# Side-chain mutations in a minibinder against a PRELI/MSF1 domain-containing protein

The target was a PRELI/MSF1 domain-containing protein from Helotiales.

Target sequence: MKVFSNEESFDYSWEEVSTANWRKYCPWNDKSTHVIAVDTLSRSVDTTTGILRTERLITCKQSAPKWLASLMGGTDISQVFETSYVDPESKKVTMVSQNLTFANIINVRETVVYQPLSAARTQFKQEAQITALCGGWQKVKTAVEDATVTRFRENAVKGKEGFESVLEMSRRVFSEEKSRQNQSTEKMAL

Starting binder: EIKIKPKILEKFFDYLDDSGPEVIKELKEDGMSVDDDGNIVFKDKKKMELFKKLLMVFILFFN

In silico complex, binder last:
Amino acid sequence: MKVFSNEESFDYSWEEVSTANWRKYCPWNDKSTHVIAVDTLSRSVDTTTGILRTERLITCKQSAPKWLASLMGGTDISQVFETSYVDPESKKVTMVSQNLTFANIINVRETVVYQPLSAARTQFKQEAQITALCGGWQKVKTAVEDATVTRFRENAVKGKEGFESVLEMSRRVFSEEKSRQNQSTEKMAL
Amino acid sequence: EIKIKPKILEKFFDYLDDSGPEVIKELKEDGMSVDDDGNIVFKDKKKMELFKKLLMVFILFFN
């Protein structure tokens, strides 16, 4: 098992970040790799704590290099299961995700937390636990886990840029047409 | 059955830093070879399927 950890900050309030979190897979986010579907499987509010729990299925289509696509027989879809918790009292967004596609070969569990640093700034914390299941091939296992950590590190910049694009657009749209964005969020929830 | 050429291993291992030679050695010791058509094969079909799935992980997680 290998662990990737990353911490960043956004120059946006927690309210802005928590609202934009529902839109990070929308067409505005040109840094999202090939997300083709986001399906809300359940949503509930704990009546005692006010915590909003949402389960989503995220479907991605990868643009594979020609040599790799022909090797793999055309399988270019992957799915990730995500559970999110929005706690308005503590001002905390927690997102836990895990891959469903090839989970018997590689298990990737990611936890992302958003919390306020100040009234206008939000802290982002990311941790990924990566376990390759390579039978008795221990050198293969270590190499795959290390490569996945390197990919998480490389993608951390793109992920931040993509979410900042959503945050920037969300700020504009909320100043102009807040109700339309609520409708988009409800559509993703279905 | 998906056919895998040795050049694909070279590309796969470009993402494994300097671990490629050790990985190739481990796979060869566990029965990886090249058939008469130049394709990578394992005598054990279960290991061949595991190897194919590992390559597919690169499409889904590394591209």
């Amino acid at each position: 098992m290998k662990v990737f950890s990353n911490e960043e900050s956004f120059d946006y309030s927690w309210e802005e970040v928590s609202t934009a979190n529902w839109r990070k897979y929308c067409p505005w986010n040109d840094k999202s790799t090939h997300v083709i579907a986001v399906d809300t499987l359940s949503r509930s509010v704990d009546t005692t704590t006010g915590i909003l729990r949402t389960e989503r299925l995220i479907t991605c289509k990868q643009s594979a290099p020609k040599w790799l696509a022909s090797l793999m027989g055309g399988t270019d879809i992957s799915q990730v299961f995500e559970t999110s918790y929005v706690d308005p009292e503590s001002k905390k967004v927690t997102m836990v995700s895990q891959n469903l596609t090839f989970a018997n070969i590689i298990n990737v569990r990611e936890t992302v937390v958003y919390q306020p640093l100040s009234a206008a700034r939000t802290q982002f914390k990311q941790e990924a636990q990566i376990t390759a299941l390579c039978g008795g091939w221990q050198k293969v296992k270590t190499a795959v886990e290390d490569a996945t950590v390197t990919r998480f590190r490389e993608n951390a910049v793109k992920g931040k840029e993509g979410f900042e694009s959503v945050l920037e657009m969300s700020r504009r749209v909320f100043s102009e047409e807040k109700s339309r964005q609520n409708q988009s969020t409800e559509k993703m929830a279905l | 059955e998906i056919k895998i050429k040795p050049k694909i291993l070279e590309k796969f291992f470009d993402y494994l830093d300097d671990s490629g030679p050790e990985v190739i050695k481990e796979l060869k010791e566990d029965g990886m070879s090249v058939d008469d058509d130049g394709n990578i094969v394992f005598k054990d079909k279960k290991k061949m399927e595991l190897f194919k799935k590992l390559l597919m992980v690169f499409i889904l997680f590394f591209n």

All structures and binding effects described here were computed, not measured, and remain predictions however plausible they seem.

## Contacts around target Trp137 and Leu71

The first variant combined Phe42Met and Lys52Arg. Phe42, on a binder strand, lay against target Trp137, while Lys52, in binder helix 3, had no steady partner. Predicted binding improved, and both mutations were carried forward. Met42 kept the tryptophan contact, and Arg52 hydrogen-bonded to the backbone of target Leu71. Arginine's longer reach may have helped, although neither mutation was tested alone.

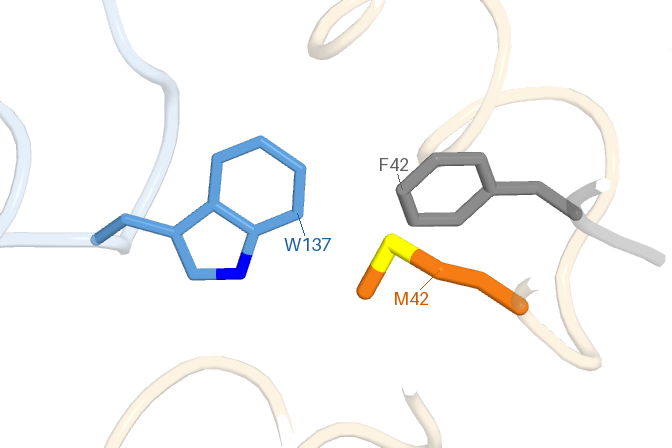
Phe42Met beside target Trp137, with the old side chain in gray, the new one in orange and target residues in blue. Only one of the repeated predictions is pictured each time, with dashes for its possible hydrogen bonds; only those that persist from model to model count as bonds in the text.

Leu50Lys and Met56Ala changed binder helix 3, where Leu50 touched target Cys134 and Trp137, and Met56 touched target Leu71 and Met72. Computed binding went down. Lys50 only grazed the target's Leu133–Gly135 loop segment, while Ala56 kept both neighbours. Introducing a charge and shortening a side chain probably left these nonpolar patches less well covered.

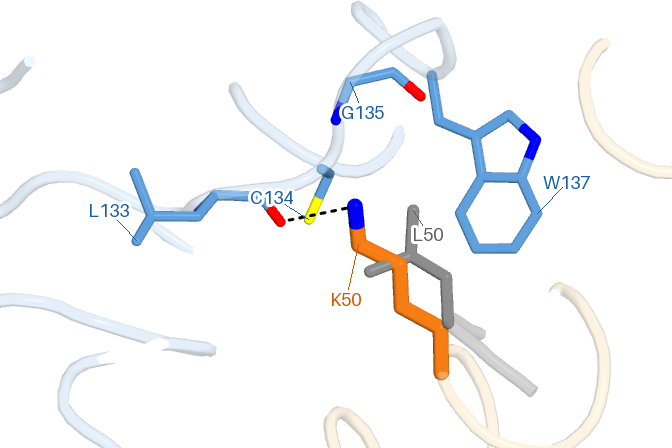
Leu50Lys with target Leu133, Cys134, Gly135 and Trp137.

Glu22Gly was paired with Lys47Leu. Glu22, in binder helix 2, brushed target Lys139, and Lys47, in helix 3, rested on target Trp137. The modelled interaction became much weaker, and the binder could not be placed reliably. Glycine may have destabilized the helix, or leucine may have substituted poorly for lysine's long, flexible chain.

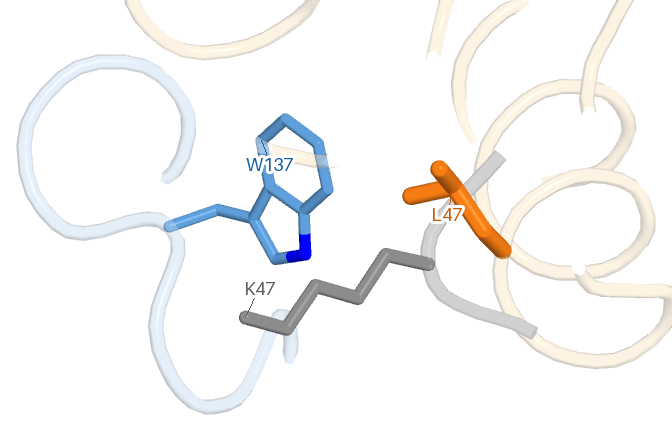
Lys47Leu beside target Trp137.

## Binder side chains facing target Trp137 to Ala147 and Ile106

The next variant carried Tyr15Trp and Arg52Lys. Tyr15, in binder helix 1, had only marginal contact with target Ala147, and Arg52 bonded to the target's Leu71 backbone. Predicted binding was reduced. The binder shifted, with Trp15 meeting target Val144 and Ala147, and Lys52 touching target Leu71 and Met72 without the hydrogen bond. The larger ring may have displaced its neighbour, binder Phe12, which lost target Val144.

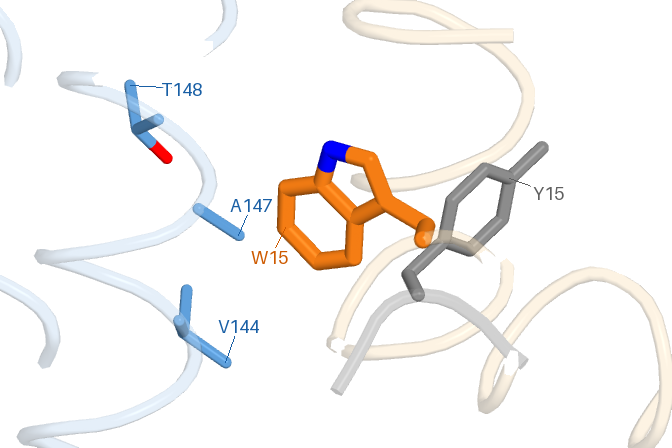
Tyr15Trp with target Val144, Ala147 and Thr148.

Tyr15Trp was then combined with Glu26Asp. Besides the light Tyr15 contact, this altered a helix 2 glutamate that touched target Trp137 and Lys139 and hydrogen-bonded to the target backbone at Gln138, Lys139 and Val140. Computed binding fell sharply, leaving no dependable binding mode. Those target residues begin a helix, where exposed backbone NH groups welcome a carboxylate. Aspartate, one methylene shorter, probably could not reach them.

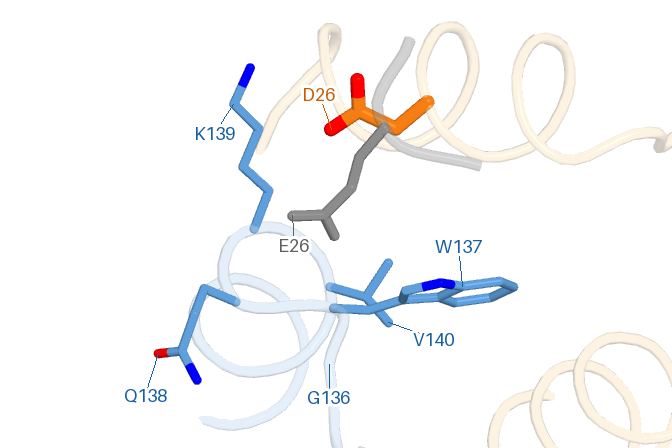
Glu26Asp beside the target segment from Gly136 to Val140.

Lys47Gly, Leu60Ala and Phe61Met all lay in binder helix 3. Lys47 contacted target Trp137, Leu60 met target Gln62, Met72 and Phe102, and Phe61 met target Ile106. The result was a far weaker modelled interaction with an uncertain placement. Truncating positions 47 and 60 plausibly removed support at both ends of the helix, although the individual effects could not be separated.

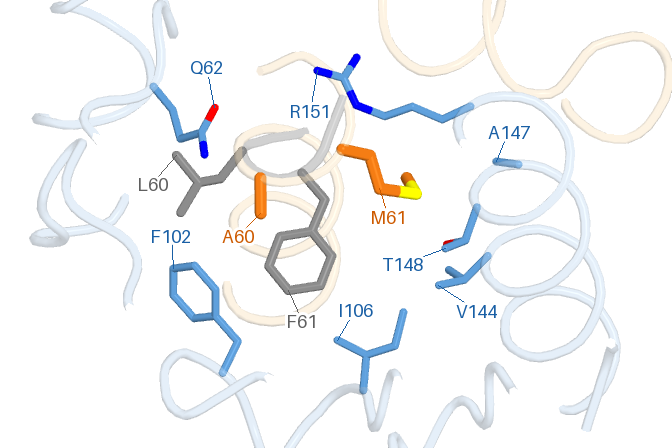
Phe61Met and Leu60Ala amid target residues including Gln62, Phe102 and Ile106.

Binder helix 2 received Glu22Arg, Val23Ala and Leu27Asn. Glu22 lay at the edge of target Lys139, Val23 touched target Val140, and Leu27 spanned target Trp137 and Val140. Predicted binding was greatly reduced, and no trustworthy complex emerged. Smaller or polar side chains probably covered the hydrophobic patch poorly, and arginine may have repelled the target lysine.

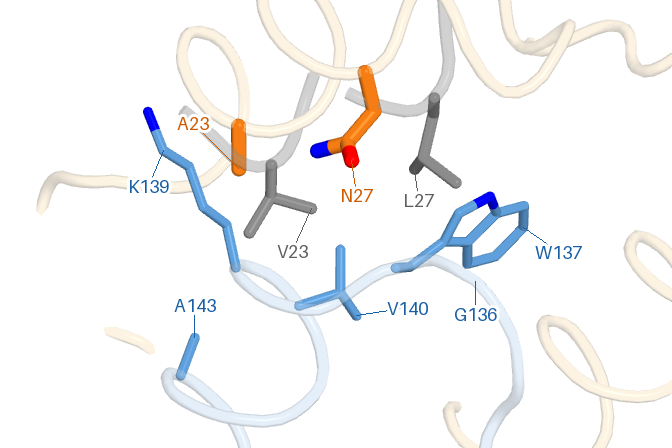
Leu27Asn and Val23Ala near target Trp137, Lys139, Val140 and Ala143.

Another variant joined Ser19Lys, Asp30His and Phe61Ile. In binder helix 2, Ser19 touched target Ala143 and Asp30 hydrogen-bonded to target Trp137, while Phe61 leaned on target Ile106. The modelled interaction weakened. Lys19 formed a salt bridge with target Asp146, but His30 met the tryptophan without a hydrogen bond, and Ile61 scarcely reached Ile106. The new ion pair may not have compensated for the lost bond.

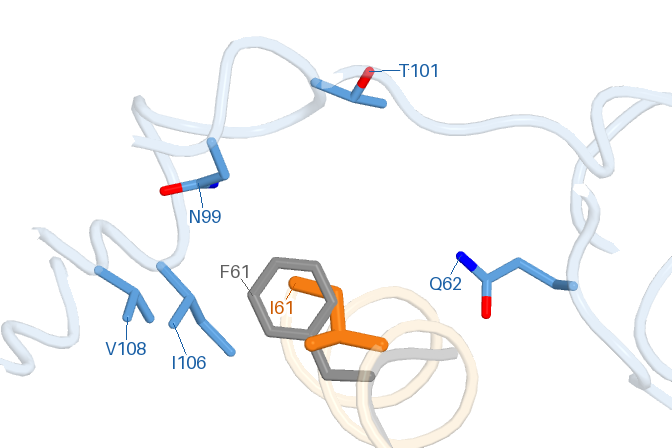
Phe61Ile with target Gln62, Asn99, Thr101, Ile106 and Val108.

## Binder helix 3 and the surface around target Phe102

Phe51Leu and Leu60Trp replaced a binder ring touching target Trp137 and a leucine lying among target Gln62, Met72 and Phe102. Computed binding went up, making this the best design so far, and both mutations were retained. Leu51 still met Trp137. Trp60 kept the leucine's partners, added target Leu68, Thr75, Ile77, Ser78 and Thr101, and hydrogen-bonded to the Thr75 backbone, while its own backbone bonded to Gln62. The indole, a broad ring with a hydrogen-bond donor, probably filled this partly polar pocket better. Arg52's bond to target Leu71 disappeared, suggesting that it was dispensable.

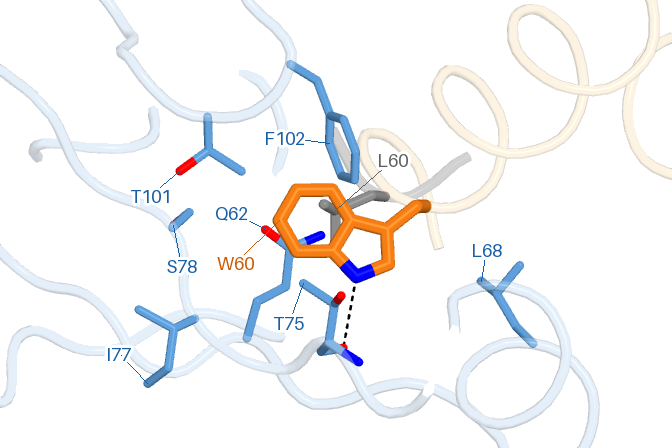
Leu60Trp among target Gln62, Leu68, Thr75, Ile77, Ser78, Thr101 and Phe102.

Glu22Asp was tested with Val57Phe. Glu22 now formed a salt bridge with target Lys139, and Val57, in binder helix 3, sat against target Phe102, Ile105 and Ile106. Predicted binding declined. Asp22 touched the lysine without forming the bridge, Phe57 lost Ile105, and binder Phe58 lost Ile106. Either the shorter acid or crowding by the new ring could have been responsible.

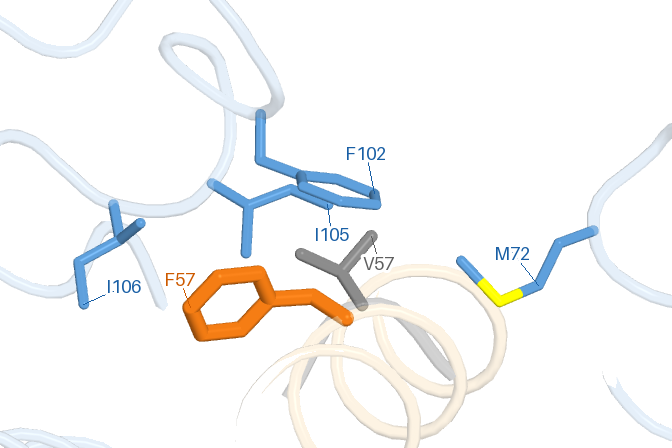
Val57Phe with target Met72, Phe102, Ile105 and Ile106.

Val57Phe, at that same hydrophobic patch, was also paired with Ser19Tyr, whose serine touched target Ala143. Here too the modelled interaction was weaker. Tyr19 reached target Thr142 and hydrogen-bonded to target Asp146, and Phe57 kept the valine's partners. However, binder Phe58 again lost target Ile106, and Trp60 lost its bond to target Thr75. Both results were consistent with a bulky residue 57 disturbing its neighbours.

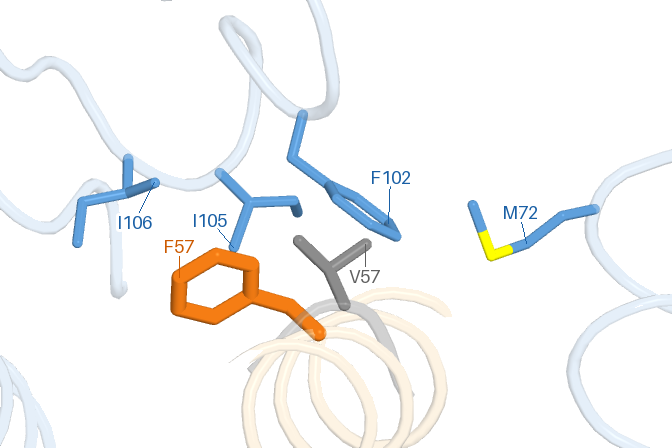
Val57Phe, from the variant with Ser19Tyr, beside target Met72, Phe102, Ile105 and Ile106.

Glu26Lys, Met42Leu and Trp60Leu altered the binder residues that capped the target helix at Gln138, touched target Trp137 and filled the pocket by target Phe102, respectively. Computed binding dropped steeply, and the binder's position became uncertain. Leucine had been tolerated at position 60 earlier, so the charge reversal was the stronger suspect, since lysine cannot accept hydrogen bonds from backbone NH groups.

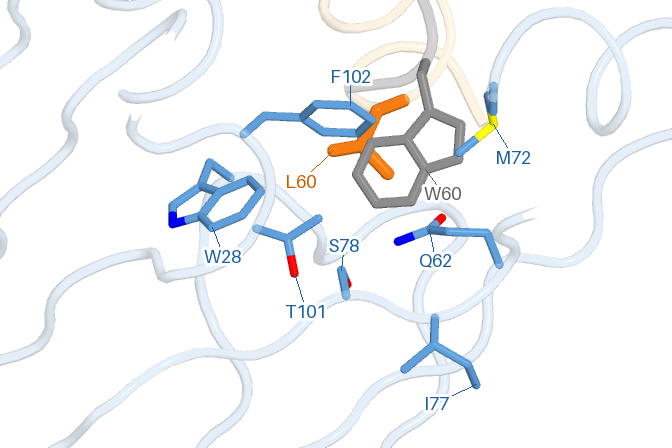
Trp60Leu with target Trp28, Gln62, Met72, Ile77, Ser78, Thr101 and Phe102.

## The target helix from Gln138 to Arg151 and the binder's C-terminal end

Leu54Tyr and Phe58Gln changed the middle of binder helix 3, where Leu54 touched target Cys134 and Phe58 lay against target Ile106, Val144 and Ala147. Predicted binding was much reduced. The binder moved, and Tyr54 hydrogen-bonded to the target backbone at Ile105, Leu133 and Cys134, while Gln58 made no lasting contact. The added bonds apparently could not offset the displacement and the loss of a ring from a nonpolar surface.

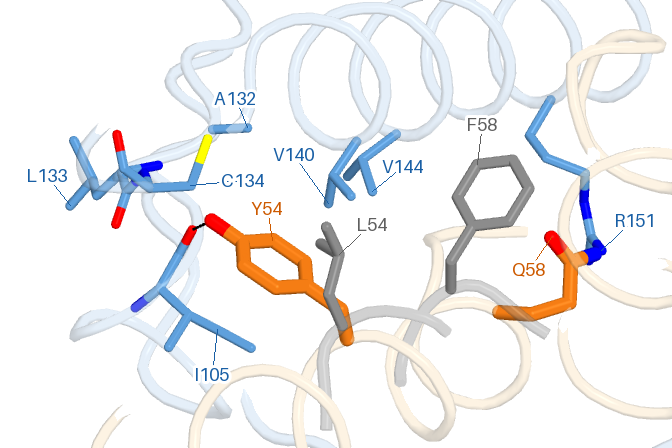
Leu54Tyr and Phe58Gln with target residues including Ile105, Cys134, Val140 and Val144.

Leu54Ser, Ile59Thr and Phe62Tyr made binder helix 3 more polar. Leu54 contacted target Cys134 and Ile59 target Leu68. Phe62 met target Ala147, Thr148 and Arg151, and its backbone bonded to that arginine. Computed binding decreased. Ser54 and Thr59 kept their partners, with Thr59 adding target Trp67, but Tyr62 only skimmed Ala147. The hydroxyl groups may have been poorly suited to these largely nonpolar contacts.

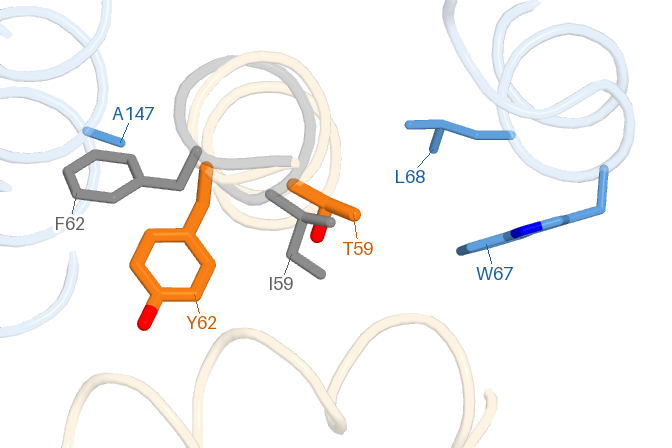
Phe62Tyr and Ile59Thr near target Trp67, Leu68 and Ala147, with the old binder superimposed on the new pose.

Val23Ser, Glu26Leu and Val57Leu came next. Val23 touched target Val140, Glu26 capped the target helix, and Val57 contacted target Phe102, Ile105 and Ile106. The modelled interaction weakened greatly, with no well-defined placement. Leucine cannot make the capping hydrogen bonds, which offered a likely explanation, although both valine replacements may have contributed.

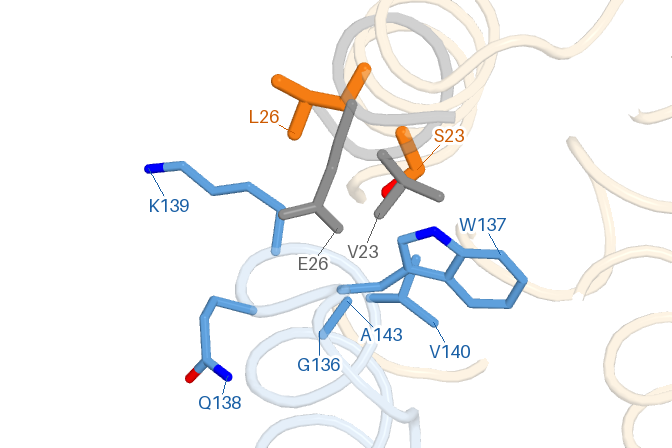
Glu26Leu and Val23Ser near target Gly136 to Val140 and Ala143, with the variant superimposed on the earlier design's pose.

Glu26Asp and Phe62Tyr together changed the binder's contacts at both ends of the target helix, by Gln138 and by Arg151. Predicted binding fell markedly. Tyr62 kept target Ala147 and Arg151, whereas Asp26 touched only target Lys139 and lost all the backbone bonds. Tyr62 and Trp15 had each appeared in a milder decline without Asp26, pointing to the shortened acid as the main cause.

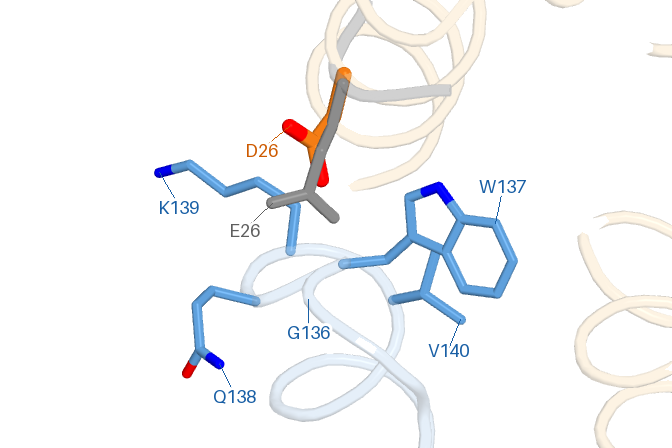
Glu26Asp, from the variant with Phe62Tyr, beside target Gly136 to Val140.

Phe13Leu, Met56Ile and Phe61Leu were introduced together. Phe13, in binder helix 1, had no consistent target contact, and Met56 touched target Leu71 and Met72. Phe61 met target Trp28, Phe102 and Ile106, with a backbone bond to target Asn29. The modelled interaction became stronger, and all three mutations were kept. Leu13 stayed clear of the target, Ile56 retained both partners, and Leu61 only brushed target Gln62 and Ile106. Binder Asn63 gained a hydrogen bond to the target's Ser63 backbone, but the contacts did not clearly explain the improvement.

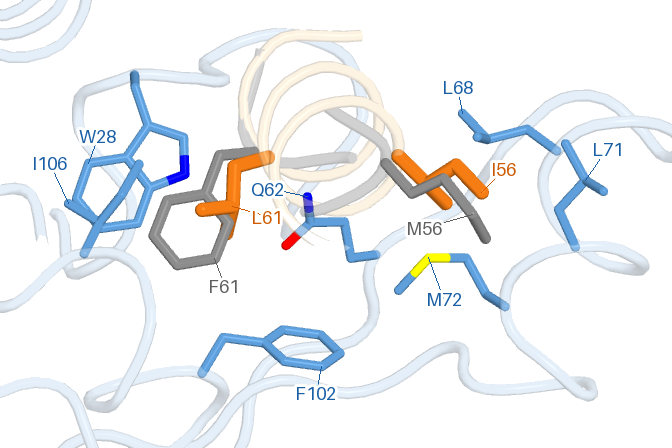
Phe61Leu and Met56Ile with target residues including Trp28, Gln62, Leu71, Met72 and Ile106.

## The assembled interface

That variant was the best overall, with a confidently modelled interface and far stronger predicted binding than the starting binder. It carried Phe13Leu, Phe42Met, Phe51Leu, Lys52Arg, Met56Ile, Leu60Trp and Phe61Leu.

Final binder: EIKIKPKILEKFLDYLDDSGPEVIKELKEDGMSVDDDGNIVMKDKKKMELLRKLLIVFIWLFN

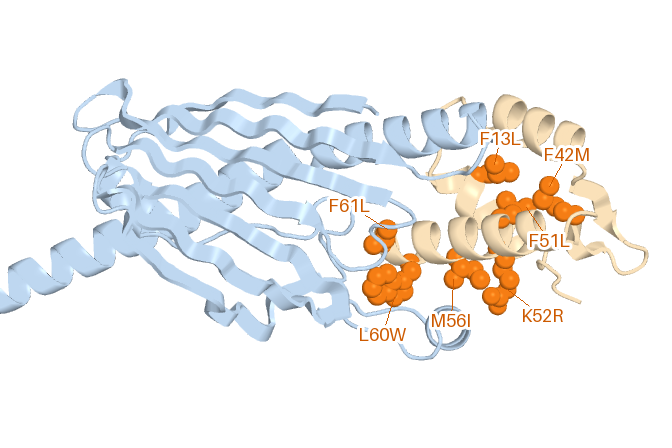
The final complex, with the target in pale blue, the binder in pale orange and side chains that differ from the start as orange spheres.

Because mutations were always tested in combination, preferences at single positions were inferred. The predictions most consistently favored glutamate at binder position 26, long enough to cap the target backbone from Gln138 to Val140. Every variant that replaced it had much weaker computed binding. Around target Trp137 and Val140, they favored nonpolar side chains at binder positions 23, 27, 42, 50 and 51, together with the long chain of Lys47 and the hydrogen bond from Asp30.

Along binder helix 3, the predictions favored tryptophan at position 60, in the pocket by target Gln62 and Phe102, and a compact valine at 57. They also favored aliphatic residues at 54, 56 and 59, and phenylalanines at 58 and 62 against the target helix. Position 61 did not need a ring. They disfavored shortening or removing the acid at 26, adding bulk at 15 or 57, and putting polar or very small residues on the hydrophobic contacts. Extra bonds to target Asp146 did not rescue the variants that made them.